Client: Which surface of the Microviridae nonstructural protein does this antibody Fv cover?

Target: MRLGVFTVRDEKVGLFLPPFYARNKGEAIRSFADAARNKDHNFAKYPEDFTLYELGTFDDETSTFELPIPARVASVSEVMPDIS

Starting design: VH: EVQLQQSGAELVRPGASVKLSCKASGYTSSNIIIHWVKQTPVHGLEWIGAINISSGVIVYNQKFKGKATLTADISSTTAYMELRSLTSEDSAVYFCISQELFGVTEYWGQGTTLTVSS VL: DIVMTQSPSSLAVSAGEKVTLSCKSSQSVFLKFIGINFLAWYQQKPGLSPTLLIYWASKRASGVPDRFTGSGSGTDFTLTITSVQAEDLAVYYCKQSLILQTFGGGTKLEIK

Predicted structure:
């Protein structure tokens, strides 16, 4: 099975958080938005500072990574306007 | 304070299956990854795989595919590992480790001792 | 698969001495775009679960004393303990997490 590989960048310090796996981009966005709805989370505290990136794919059967140029997906602020 | 509570020691016969549990408490969200690690005197620590409790995404060490099956119950924040077709090579201490999806902090369970003997 | 090799397999030192533990990976664990070495060090005291000491090769985990220092990049990594204490009696493991996860074989540290 091929999984998407994602990470979050802290734009203020220019550092990336540990990468994580998701079945697709939509699942990664949901996880990102869920963290942002937790008001104790840094994503909620600093919604302009965190950006979700797609790094590539991981093939679970061969244990191989394909990590092209990372693609920006969304900031916390971009996923929060539609979440009450 | 995050805590991991693993199920108790198991004594089982070859050929059987066993299901080990790891309950996480103290987290404010279910965006948690649970890792499983096997420890033996001969091989030391070996990573088995991981499951995201919320999404159900699972990643295995290829060595343990077919031996281990990872599952989770999001409502109880509990991860499970089933080991099948047990042999003496499966006798080990098994640890679970929790990690927040967007964090670096990890917590280790106390370990579960599995003994496979006739 | 990335193989992790630790040396020495064991050593014994007097309290107050400096020790250096080696960990080498068969492939680089540095992900250039991210800027991170996916290398961690763990301490396992007798009868206890392992605990995280160092992550990303050189960052101390919360509560870890300053005498523990991680260094290195790519394939060659070092854990240095600058003034060994009696409570440092443990097995020390390195782990890579770039391609799945692989532990080294461990280094047993004894205090004379």

Consultant: A largely hydrophobic stretch of strands and loops, plus a neighboring helical patch. All structures and binding effects here are computed, not measured. Numbering is sequential along each chain; binder residues carry VH or VL, and the rest are the target's.

Client: For binding, is VH F102I/VL I34Y an upgrade or a downgrade?

Consultant: A predicted downgrade. VH F102 nestles among V8, L17, F20, S31, F32, A35 and F43. Isoleucine gains a backbone hydrogen bond to H41 but loses L17, S31 and A35. VL Y34 keeps F16 and L55 and adds P70. A less well filled pocket may outweigh the gains, so the starting design remains the current lead.

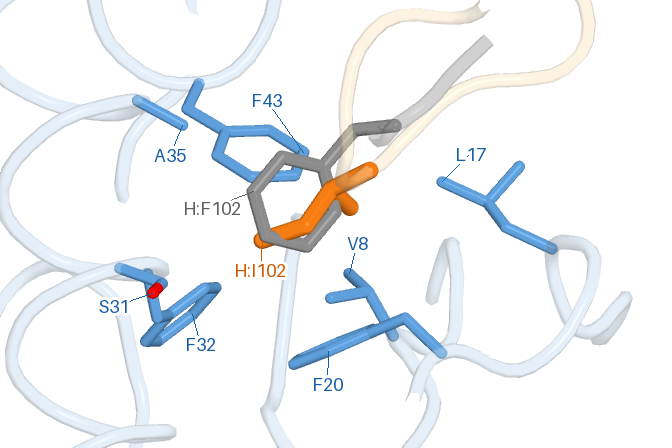
VH F102I amid target F20, F32 and F43, with the old side chain gray, the new one orange and target residues blue. The close-ups each come from a single predicted structure, whose polar contacts are dashed; some don't hold up in repeat predictions, and the text doesn't count them.

Client: Is VH V59A/VH F102Y likely to make the binder stickier?

Consultant: No, it is predicted to be far less sticky. VH V59 normally rests against Y21 and F58. Alanine shortens that side chain, while tyrosine brings a hydroxyl to a mostly nonpolar pocket. Either could hurt, but no reliable bound arrangement emerges to show how.

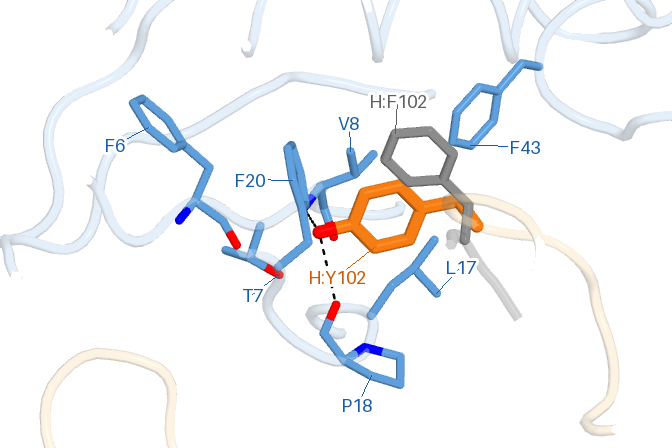
VH F102Y with target V8, L17, F20 and F43.

Client: Should I expect VL L31F/VL F38L to boost binding?

Consultant: No, expect about the same. VL L31 touches L67, and phenylalanine extends that to P19 and L55. Meanwhile, leucine at VL 38 gives up the old ring's contact with P19. Gain and loss may cancel, and neither swap is kept.

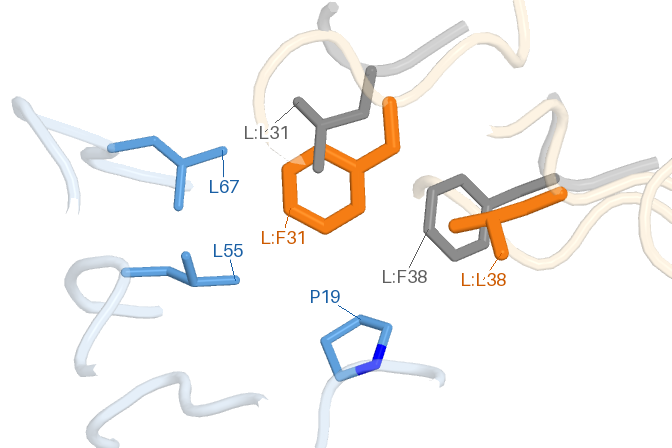
VL L31F/VL F38L with target P19, L55 and L67.

Client: Is VH G103H/VL F33P predicted to strengthen or weaken binding?

Consultant: Predicted to strengthen it, and both swaps enter the current lead. In CDR-H3, VH G103 only grazes P18, whereas histidine supplies a ring that lies against H41. In CDR-L1, proline keeps P70 but gives up F16, and VL W56 picks up L17. The histidine contact or a stiffer light-chain loop could be responsible; this round cannot separate them.

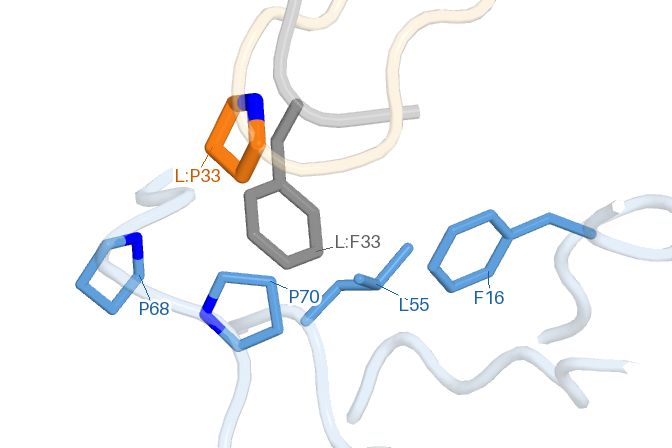
VL F33P with target F16, L55 and P70.

Client: Would VH G56P/VH F102I bind weaker than the current lead, or stronger?

Consultant: Much weaker, the prediction says, with no dependable placement on the target. VH G56 in CDR-H2 only brushes R23, but proline may forbid a backbone shape that glycine allows. Isoleucine again removes the pocket's aromatic ring. Both explanations are inferences.

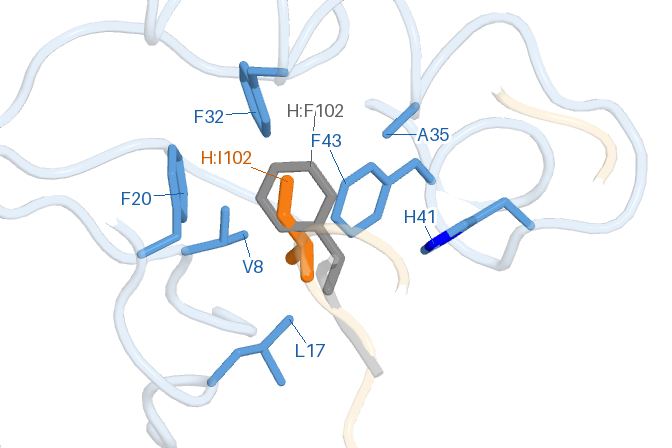
VH F102I with target V8, F20, F32 and H41.

Client: Is VH L101F/VL I34L a stronger or weaker binder than the current lead?

Consultant: Far weaker, as modelled. In the current lead, VH L101 meets F20, and VL I34 meets F16 and L55. Both swaps stay hydrophobic, so bulk or branching may be the trouble, but the variant's position is too uncertain for contacts to explain it.

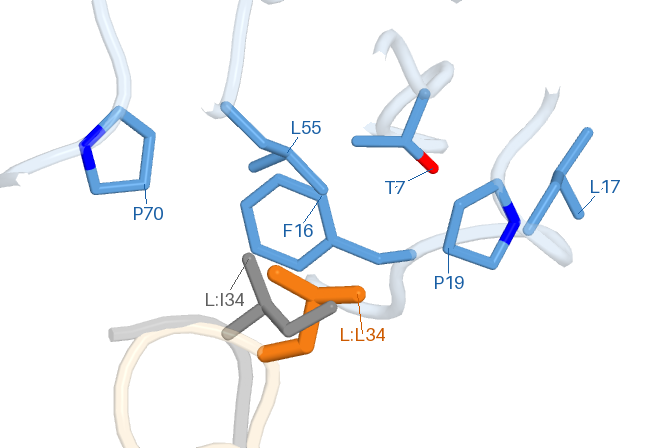
VL I34L with target F16, P19 and L55.

Client: Is VH F102Q/VL L100E an upgrade or a downgrade?

Consultant: A large predicted downgrade, with no trustworthy complex to inspect. Glutamine offers an amide to the hydrophobic pocket, and glutamate puts a charge where VL L100 of CDR-L3 leans on F58. Burying polar groups without partners is costly, which plausibly applies to both.

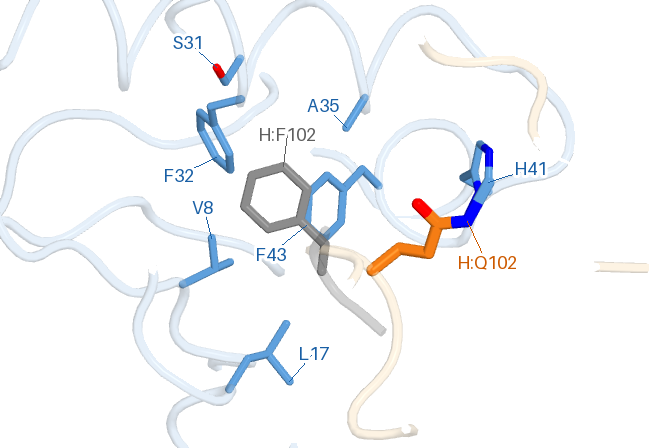
VH F102Q with target V8, F32, A35 and F43.

Client: Is VH S55T/VL I99Q likely to make the binder stickier?

Consultant: Yes, it is predicted to be stickier, and both swaps carry forward. Threonine preserves the backbone hydrogen bond from VH 55 to R23 and, with its extra methyl group, now reaches E27. VL Q99 lies against F65 as isoleucine does, and framework VH Q62 adds S63. The extra packing may help, though neither swap is tested alone.

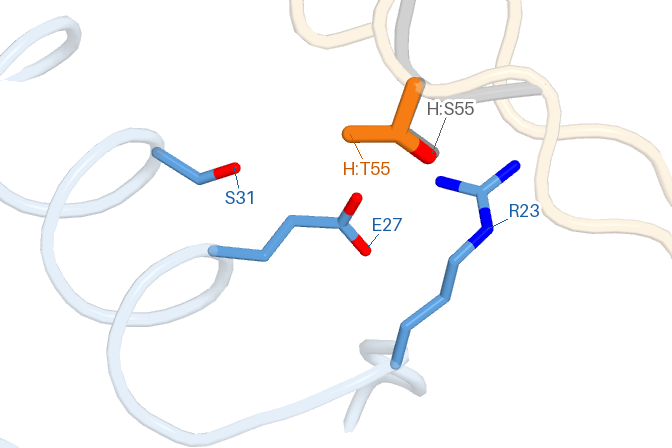
VH S55T with target R23, E27 and S31.

Client: Should I expect a boost from VH N31E/VH Q99H?

Consultant: No, expect a decline. VH N31 in CDR-H1 hydrogen-bonds to the backbone of S31. Glutamate still bonds to S31, but its negative charge sits near D34, suggesting repulsion. VH Q99 only skims P18, and histidine there finds no lasting contact.

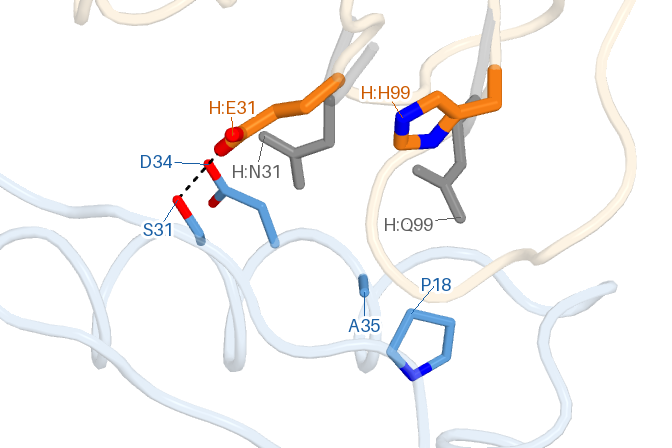
VH N31E/VH Q99H with target P18, S31 and D34.

Client: Is VL P33A/VL Q99H predicted to strengthen or weaken binding?

Consultant: Neither; predicted binding stays about the same. Alanine keeps proline's contact with P70, and histidine keeps glutamine's with F65. Both positions seem to accept some variety, so proline's rigidity may matter little. The current lead stands.

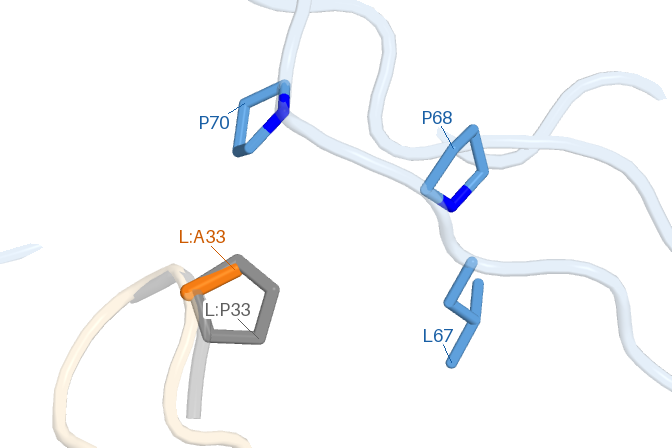
VL P33A with target L67, P68 and P70.

Client: Would VH F102T/VL L31M bind weaker or stronger?

Consultant: Weaker is the expectation. Threonine keeps A35 and F43 and hydrogen-bonds to H41, but loses V8, F20, S31 and F32. Methionine at VL 31 trades L67 for L55. Gains elsewhere, including a hydrogen bond from VH Q99 to the P19 backbone, apparently fail to repay the lost packing.

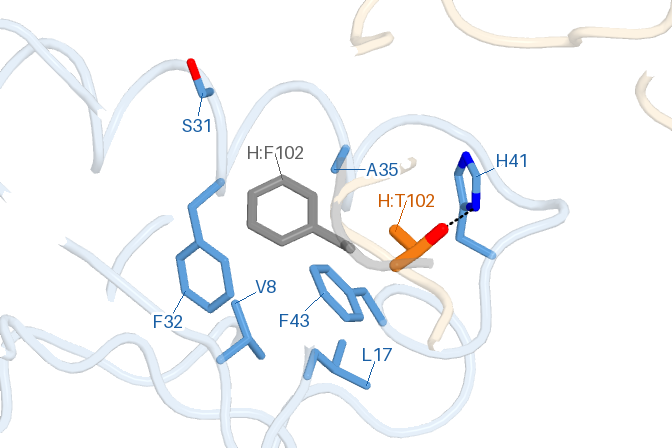
VH F102T with target F32, A35, H41 and F43.

Client: Is VH L101Y/VL L31P a stronger or weaker binder than the current lead?

Consultant: Much weaker, by prediction. Tyrosine retains F20 and adds S31, but proline at VL 31 lets go of L67 and finds no replacement. Other contacts shift too: VL W56 exchanges L17 for a hydrogen bond to the F16 backbone, while VH V104 loses P18 and VH Q62 loses its bond to E61. Either swap might alter how the Fv sits.

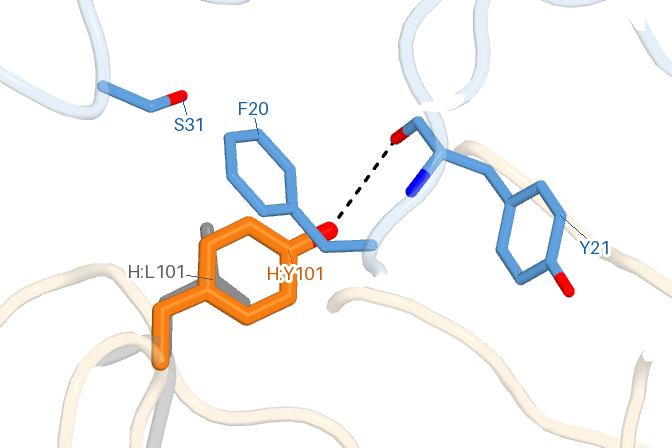
VH L101Y with target F20, Y21 and S31.

Client: For binding, is VH N52L/VL Q99G an upgrade or a downgrade?

Consultant: A predicted upgrade, and it becomes the current lead. VH N52 has no stable target contact, and leucine just grazes Y21. Glycine at VL 99 gives up firm contact with F65, which neighboring VL L98 takes over. VH Q62 moves its hydrogen bond from the E61 backbone to that of D60, and VH V59 loses F58. Glycine may let CDR-L3 settle differently, but the contacts don't clearly explain the gain.

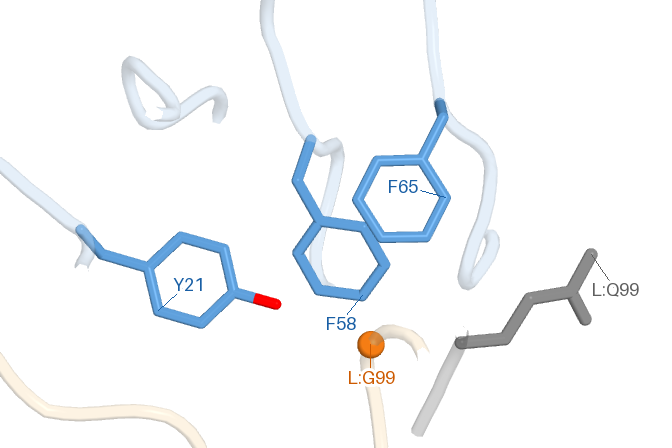
VL Q99G with target Y21, F58 and F65.

Client: Is VH F102Y/VL F38A likely to make it stickier?

Consultant: No, expect it to be far less sticky. Tyrosine stays in the pocket, touching H41 and hydrogen-bonding to the F32 backbone, yet loses packing against S31 and F32. Alanine at VL 38 drops P19, and the light chain's contacts with L67 and F65 go too. Since VL F38L also drops P19 in a neutral round, the hydroxyl is a suspect, although VL F31 covers P19 there.

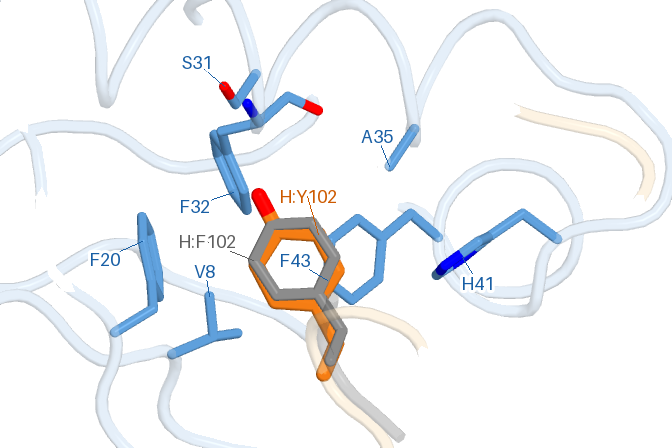
VH F102Y with target F20, F32, H41 and F43.

Client: Should I expect VH T28L/VL P33L to boost binding?

Consultant: No, expect a decline. VH T28 hydrogen-bonds to N38, which leucine's side chain cannot do; it merely brushes that residue. VL L33 touches L67 and P70 just as proline does in the current lead. The missing bond is the likelier cause, though extra bulk at VL 33 may contribute.

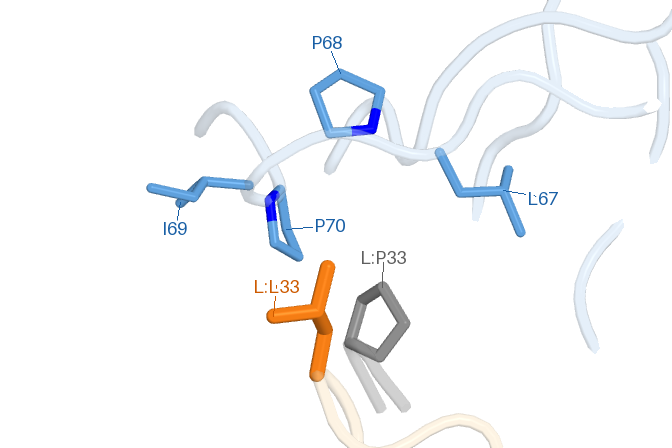
VL P33L with target L67, I69 and P70.

Client: Which design comes out best overall?

Consultant: The one carrying VH N52L/S55T/G103H and VL F33P/I99G. It is predicted to bind far better than the start, with a confidently modelled interface.

Its sequence: VH: EVQLQQSGAELVRPGASVKLSCKASGYTSSNIIIHWVKQTPVHGLEWIGAILISTGVIVYNQKFKGKATLTADISSTTAYMELRSLTSEDSAVYFCISQELFHVTEYWGQGTTLTVSS VL: DIVMTQSPSSLAVSAGEKVTLSCKSSQSVFLKPIGINFLAWYQQKPGLSPTLLIYWASKRASGVPDRFTGSGSGTDFTLTITSVQAEDLAVYYCKQSLGLQTFGGGTKLEIK

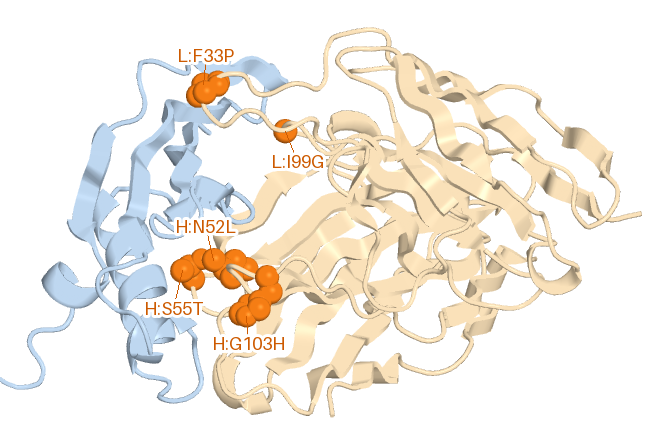
The whole final complex, with the target pale blue, the binder pale orange and side chains that differ from the start as orange spheres.

Client: So what does this target want from a binder?

Consultant: The predictions favor phenylalanine at VH 102, in the pocket lined by V8, F20, F32, A35 and F43. Every variant with isoleucine, threonine, glutamine or tyrosine there fares worse, though always alongside another swap. Around it, they favor VH L101 on F20, VH H103 on H41 and VH V104 on P18.

On the light chain, they favor hydrophobic cover: VL L31 on L67, VL I34 on F16 and L55, VL F38 on P19, VL L98 on F65 and VL L100 on F58. Compact proline or alanine suits VL 33, and VL 99 needs no side chain, at least when paired with VH L52. The favored polar contacts are VH T28 with N38, VH N31 with S31 and D34, and the VH T55 backbone with R23.

With the caution that paired swaps share the blame, the predictions argue against negative charge near D34 or F58, aromatic rings at VH 101, proline at VH 56 or VL 31, and giving up the hydrogen bond to N38.